Sequence variants of a minibinder against a YdhG-like domain-containing protein

The target was a YdhG-like domain-containing protein from Alteromonadales.

Target sequence: MSQLIDTDIDNYLSSLKNKTREKDARMLLPLMEKASGYKAHLAGTMIGFGQYHYEYDSGHSGDWFVTGYAPRAQNTVVYIMPGFDDFEDLLAQLGKHKLGKSCLYLGALKNINLEILMEMVSKSVATMQSRYDCIPYPKS

Starting minibinder, 66 residues: NARALRELAELIAALPDAEARRFAQEWLDQLRRTNGPETTAEMYEDFREMFRVFFKPMGLVPERLQ

All structures and outcomes described here were computed, and none was measured experimentally.

With arginine in place of Thr34, in the binder's second helix, predicted binding was greatly improved. Threonine had rested against target Leu99. Arginine kept that contact and also reached Gly100, forming a hydrogen bond to its backbone. A long hydrogen-bond donor probably suited this target loop because it could reach a backbone group that threonine could not. The mutant became the current lead.

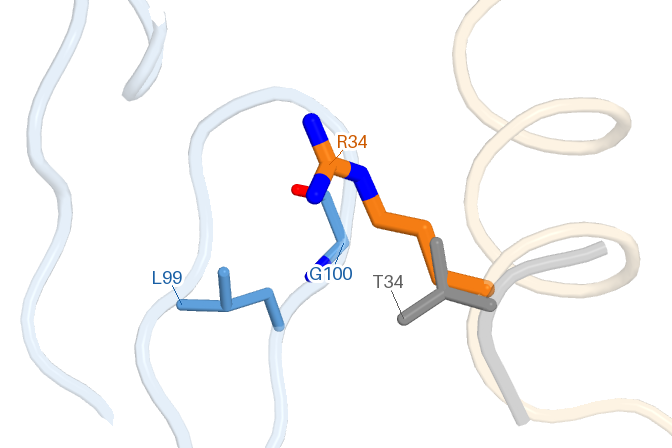
Arginine (orange) in place of Thr34 (gray), with target Leu99 and Gly100 (blue). In every panel, a dashed line is a polar contact in that particular model; the text follows the consensus of the predictions, so the two can differ.

Methionine in place of Val53, in the third helix, left predicted binding essentially unchanged. Valine had touched target Ala43 and Met46, and methionine added Gly44 and Trp64. The patch apparently accepted a longer nonpolar side chain without rewarding it, perhaps because neighboring binder residues lost their hold on Met46. Valine was retained.

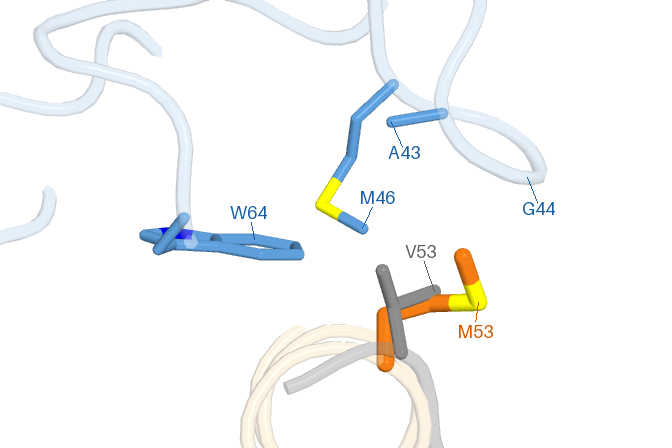
Methionine in place of Val53, with target Ala43, Gly44, Met46 and Trp64.

A mutant with isoleucine in place of Glu38, in the loop between those helices, scored far below the current lead. Glutamate had formed a salt bridge with target Lys98, whereas isoleucine only grazed the lysine and offered no opposing charge. Loss of that pairing was the likeliest cause, and the edit was dropped.

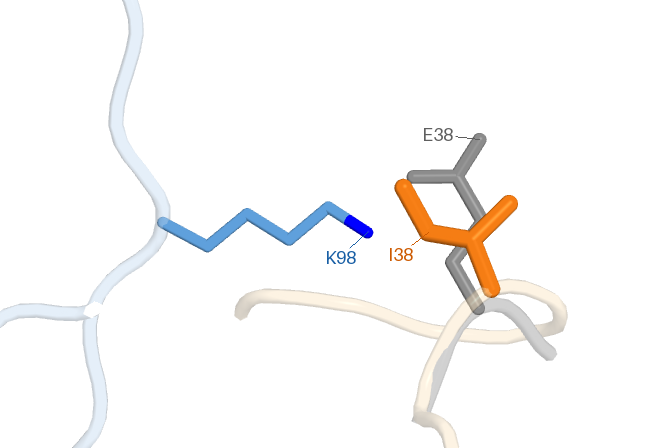
Isoleucine in place of Glu38, with target Lys98.

Arginine in place of Phe54, in the third helix, outperformed the current lead in silico and was carried forward. Phenylalanine had lain against target Met46, Asp63, Trp64 and Phe65. Arginine kept only Trp64 from this group and added the target's Tyr54, while binder Val53 regained contact with Trp64. Its flexible chain and flat, positively charged tip often pair well with aromatic rings, which may have outweighed the smaller set of partners.

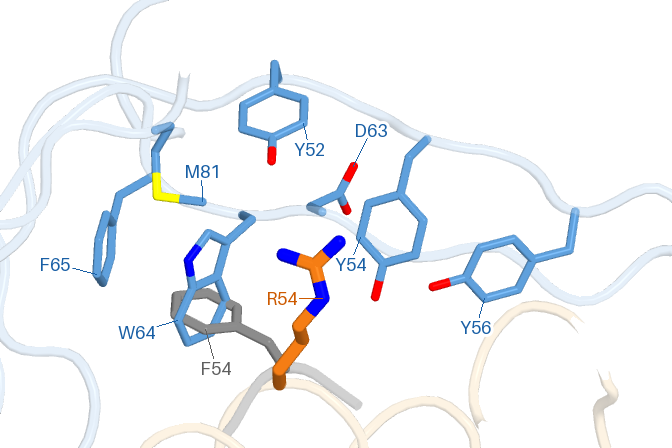
Arginine in place of Phe54, with target residues including Tyr54, Asp63, Trp64 and Phe65.

Predicted binding was reduced by isoleucine in place of Glu19, near the start of the second helix. Glutamate had contacted target Tyr56 and Asp57 and formed a hydrogen bond to the Asp57 backbone, while isoleucine touched only Tyr56. The edit removed a close approach of like charges, but the backbone bond seemed to be worth more than that relief. Glutamate stayed.

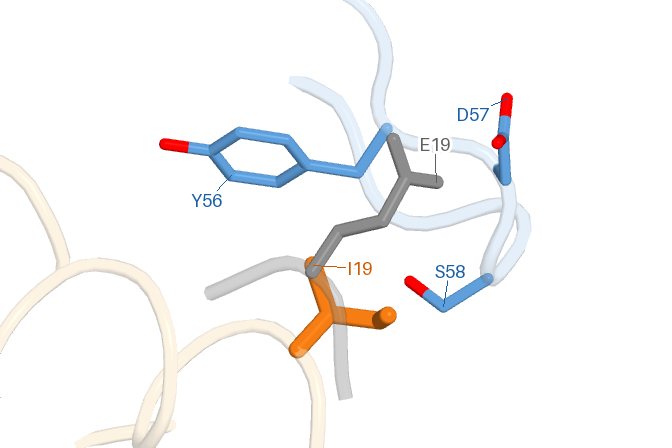
Isoleucine in place of Glu19, with target Tyr56, Asp57 and Ser58.

The mutant carrying methionine in place of Glu49, in the third helix, underperformed in silico and was set aside. Glutamate had formed hydrogen bonds to both the side chain and the backbone of target Thr45. Methionine lost these and leaned against Arg72 instead, which apparently did not make up for a well-matched polar interaction.

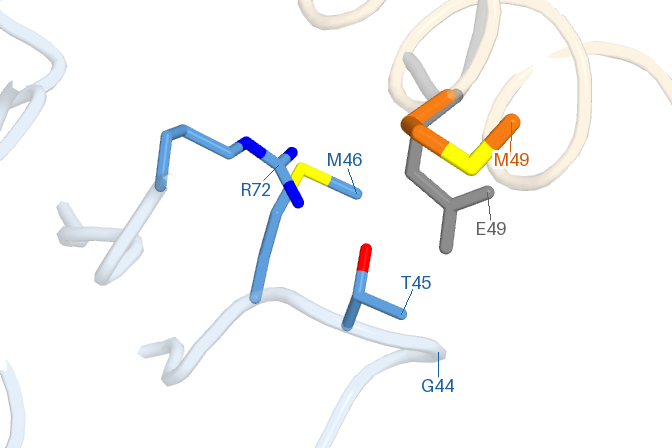
Methionine in place of Glu49, with target Gly44, Thr45, Met46 and Arg72.

Glycine in place of Met43 greatly reduced predicted binding and was not kept. Methionine had extended from the third helix to target Lys98 and Tyr105, and without it the binder could not be placed on the target with confidence. Glycine removes the side chain and also tends to destabilize helices, so either effect could have contributed.

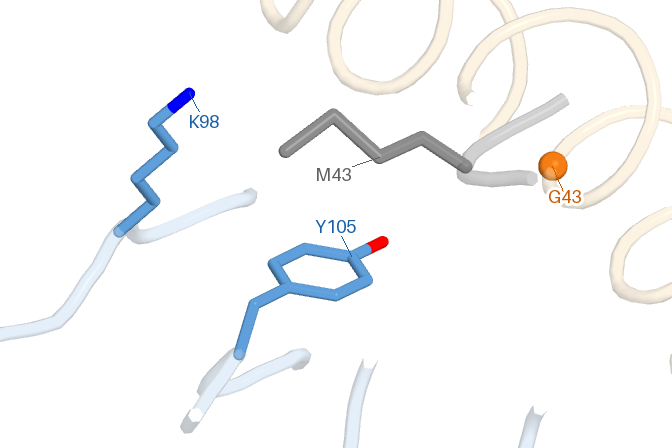
Glycine in place of Met43, with target Lys98 and Tyr105.

With phenylalanine in place of Leu31, in the second helix, the design scored far below the current lead. Leucine had sat against target Tyr105, but the mutant gave no reliable binding arrangement from which to read new contacts. The site may have depended on the size and shape of leucine, which a rigid aromatic ring could not reproduce. Leucine was retained.

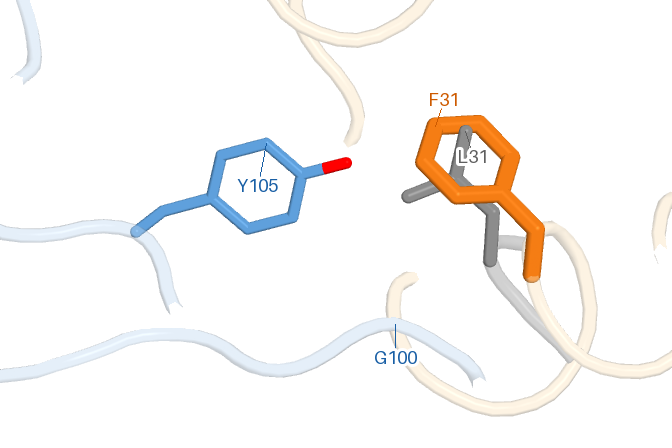
Phenylalanine in place of Leu31, with target Gly100 and Tyr105.

Histidine in place of Arg54 underperformed by a wide margin in silico. Like arginine, it lay against target Tyr54 and Trp64, and it added a backbone hydrogen bond with Tyr54 and a hydrogen bond to Tyr56. These contacts did not explain the loss. The reach or charge of arginine may have mattered, as may the bond that binder Asp17 lost with target His60. Arginine stayed.

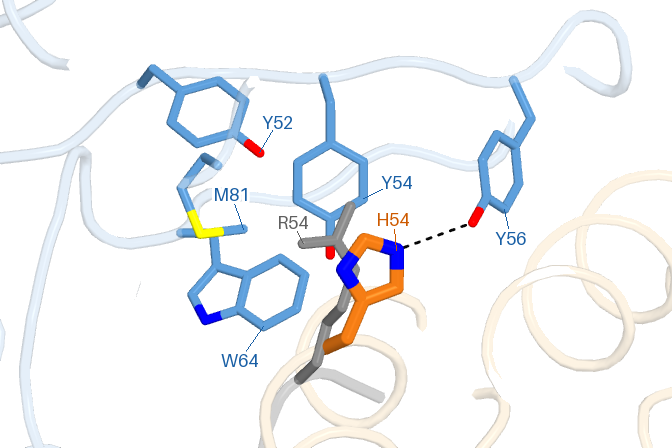
Histidine in place of Arg54, with target Tyr52, Tyr54, Tyr56, Trp64 and Met81.

Glutamine in place of Glu26, in the second helix, scored about level with the current lead. Both side chains rested against target Lys101, and the salt bridge that glutamate had made there in the starting design was already absent. The negative charge therefore seemed to contribute little. The edit was not adopted.

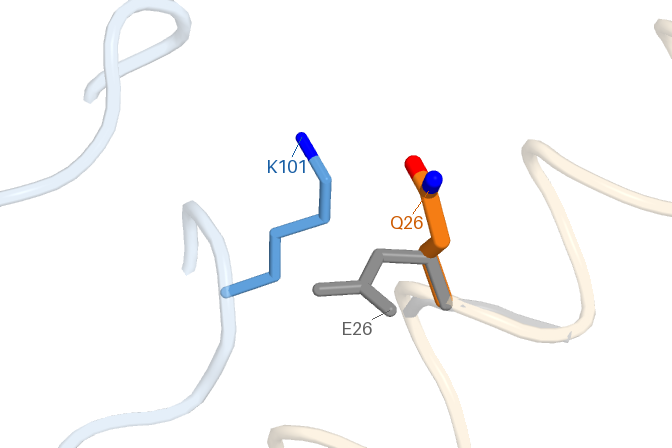
Glutamine in place of Glu26, with target Lys101.

Asparagine in place of Asp17, in the loop before the second helix, reduced predicted binding. Aspartate had touched target Tyr56 and His60 and formed hydrogen bonds to Ser58 and His60. Asparagine preserved the bonds and the Tyr56 contact but no longer fitted closely against His60. Because the two residues are similar in size, the result suggested a preference for the charged group, and aspartate was kept.

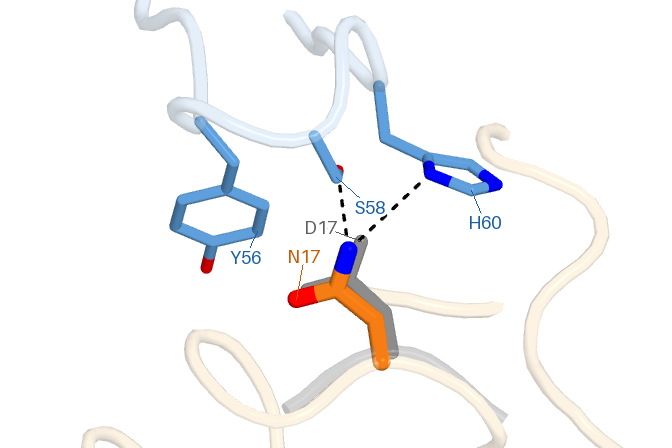
Asparagine in place of Asp17, with target Tyr56, Ser58 and His60.

A mutant with tryptophan in place of Asp17 scored below the current lead and was discarded. The large ring maintained contact with target Tyr56 and His60 but gave up the hydrogen bonds to Ser58 and His60. Binder Glu19 picked up a bond to Ser58 while losing its own to the Asp57 backbone. Bulk appeared to be an incomplete substitute for aspartate's polar contacts.

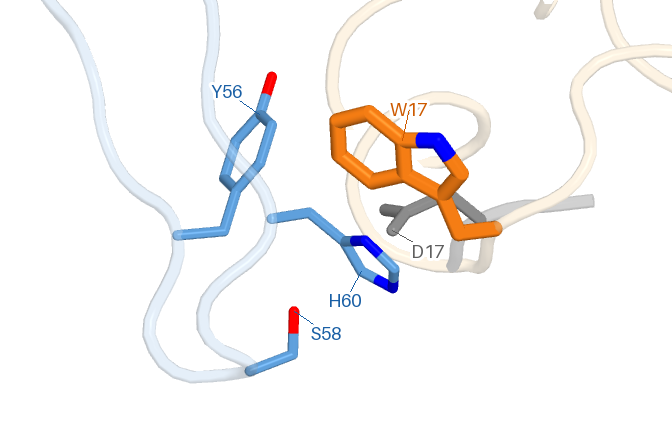
Tryptophan in place of Asp17, with target Tyr56, Ser58 and His60.

Aspartate in place of Glu38, combined with histidine in place of Arg54, greatly reduced predicted binding. Aspartate retained the charge but, being shorter, scarcely reached target Lys98 and made no salt bridge. Histidine formed hydrogen bonds with target Tyr54 and Tyr56 but lost Trp64. Since histidine alone had already caused a large drop, the cost of aspartate could not be separated out. Neither edit was kept.

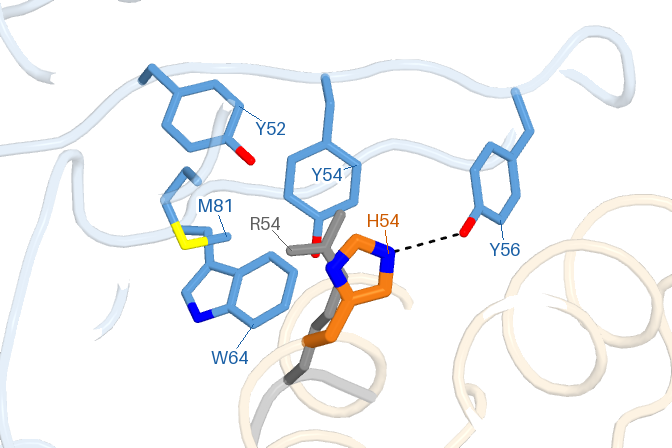
Histidine in place of Arg54 in the double mutant, with target residues including Tyr54, Tyr56 and Trp64.

The mutant with valine in place of Glu19 and glutamine in place of Leu31 scored far below the current lead and was set aside. Its position on the target was too uncertain for contacts to be assigned. Valine could not supply glutamate's hydrogen bond to the target Asp57 backbone, and glutamine put a polar group where leucine had met Tyr105. Either edit, or both, could have been responsible.

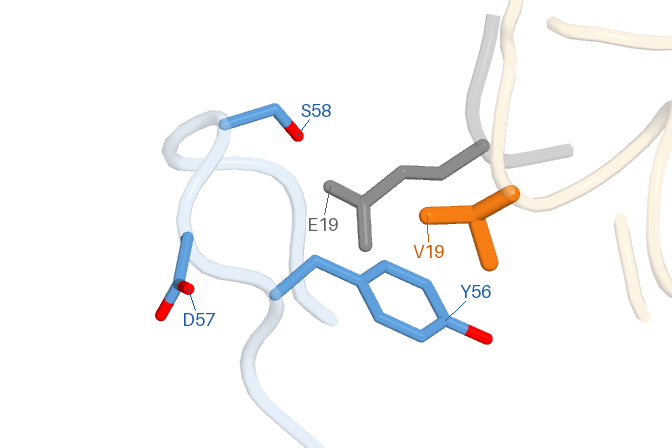
Valine in place of Glu19, with target Tyr56, Asp57 and Ser58.

Predicted binding was sharply reduced with glycine in place of Val53. Valine had covered target Ala43, Met46 and Trp64, whereas glycine made no lasting contact. The binder shifted, and its Glu49 lost the hydrogen bond to the target Thr45 backbone. Together with the tolerated methionine, this suggested that the position needed a nonpolar side chain to seat the helix. Valine stayed.

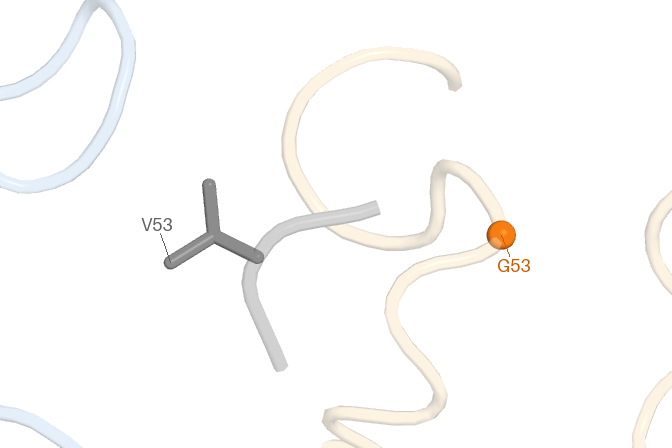
Glycine in place of Val53, with the earlier binder superimposed on the new pose.

Arginine in place of Met50, in the third helix, heavily underperformed in silico and was dropped. Methionine had only brushed target Met46 and Trp64 in the current lead, yet the mutant yielded no dependable model of the complex. Such light contact evidently did not mean free space, and a bulky charged group was probably hard to accommodate beside these nonpolar residues.

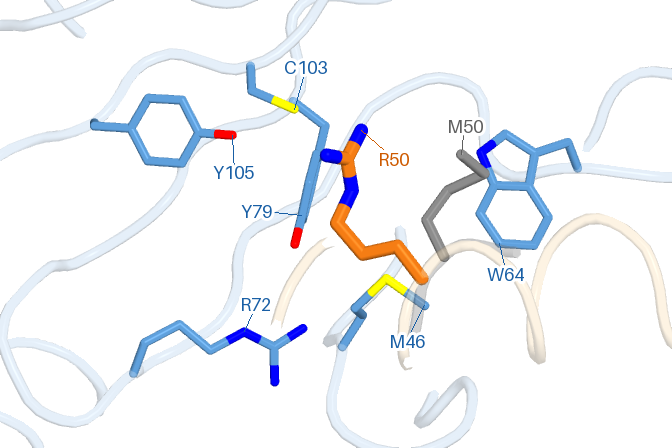
Arginine in place of Met50, superimposed on the earlier pose, with target residues including Met46, Trp64, Arg72 and Tyr79.

With tyrosine in place of Asp17, the design scored far below the current lead. Tyrosine found no stable partner, giving up aspartate's contacts with target Tyr56, Ser58 and His60. Farther away, binder Arg34 lost its hydrogen bond to the target Gly100 backbone. This broader loss may explain why tyrosine cost more than asparagine or tryptophan had. Aspartate was again retained.

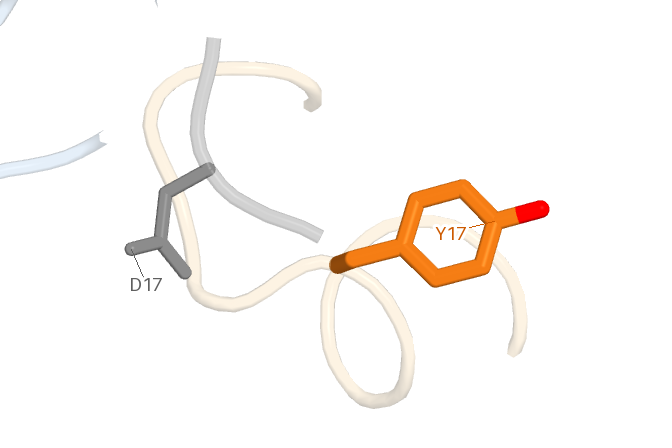
Tyrosine in place of Asp17, with the earlier binder superimposed on the new pose.

Leucine in place of Pro16, in the same loop, improved predicted binding, and the mutant became the current lead. Proline had made no consistent contact, and leucine only skimmed target His60, too little to explain the gain. Elsewhere, binder Met50 settled against target Met46 and Tyr79, and binder Arg54 formed a hydrogen bond to target Tyr54, although other contacts lapsed. Releasing proline's backbone constraint may have let the interface adjust.

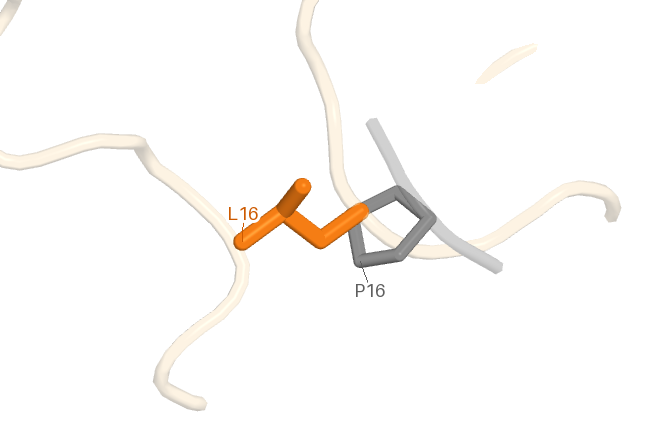
Leucine in place of Pro16, shown in close-up.

A mutant with valine in place of Asn35 and leucine in place of Phe47 outperformed the current lead in silico, and both edits were kept. In the second helix, valine exchanged asparagine's hydrogen bond to the target Leu99 backbone for contact with Lys98, against which binder Glu38 now also lay. In the third helix, leucine lightly touched target Cys103, where phenylalanine had had no regular partner. A closer fit around Lys98 was a plausible cause, but neither edit was tested alone.

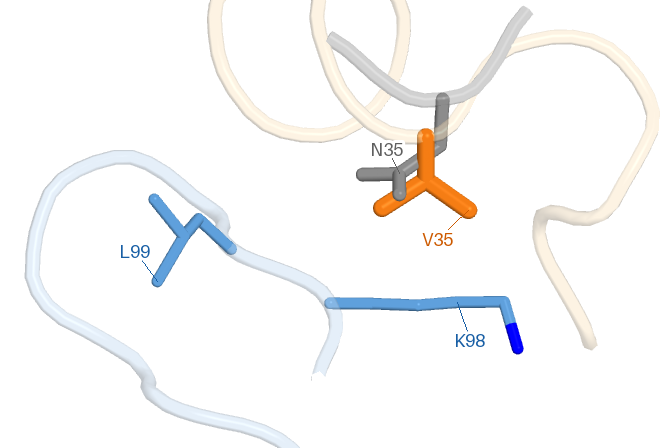
Valine in place of Asn35, with target Lys98 and Leu99.

This mutant was the best design overall, scoring far above the starting design with a confidently predicted interface. It carried leucine in place of Pro16, arginine in place of Thr34, valine in place of Asn35, leucine in place of Phe47 and arginine in place of Phe54.

Final sequence: NARALRELAELIAALLDAEARRFAQEWLDQLRRRVGPETTAEMYEDLREMFRVRFKPMGLVPERLQ

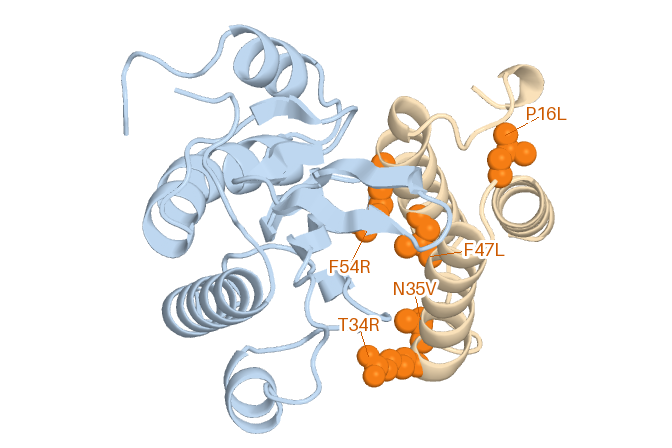
The final complex, with the target in pale blue, the binder in pale orange and side chains that differ from the start as orange spheres.

Around the target's Lys98 to Gly100 loop, the predictions favored a long hydrogen-bond donor, arginine, at binder position 34 and glutamate at 38 for the salt bridge. At the target's nonpolar and aromatic patches, they favored binder Leu31 and Met43 against Tyr105, methionine at 50 and valine or methionine at 53 against Met46 and Trp64, and arginine at 54 against Tyr54 and Trp64. Acidic hydrogen-bond acceptors were preferred at binder positions 17 and 19, facing target Tyr56 to His60, and at 49, facing Thr45. Leucine was favored at 16, as was the pairing of valine at 35 with leucine at 47, while the charge at 26 appeared dispensable. Binder Glu42 and Asp46 made polar contacts with the target between Arg72 and Tyr79 in both the starting and final models, but were never varied.

The predictions disfavored glycine at binder positions 43 and 53, phenylalanine at 31, arginine at 50, histidine at 54, asparagine or large aromatic residues at 17, and nonpolar replacements for the glutamates at 19, 38 and 49.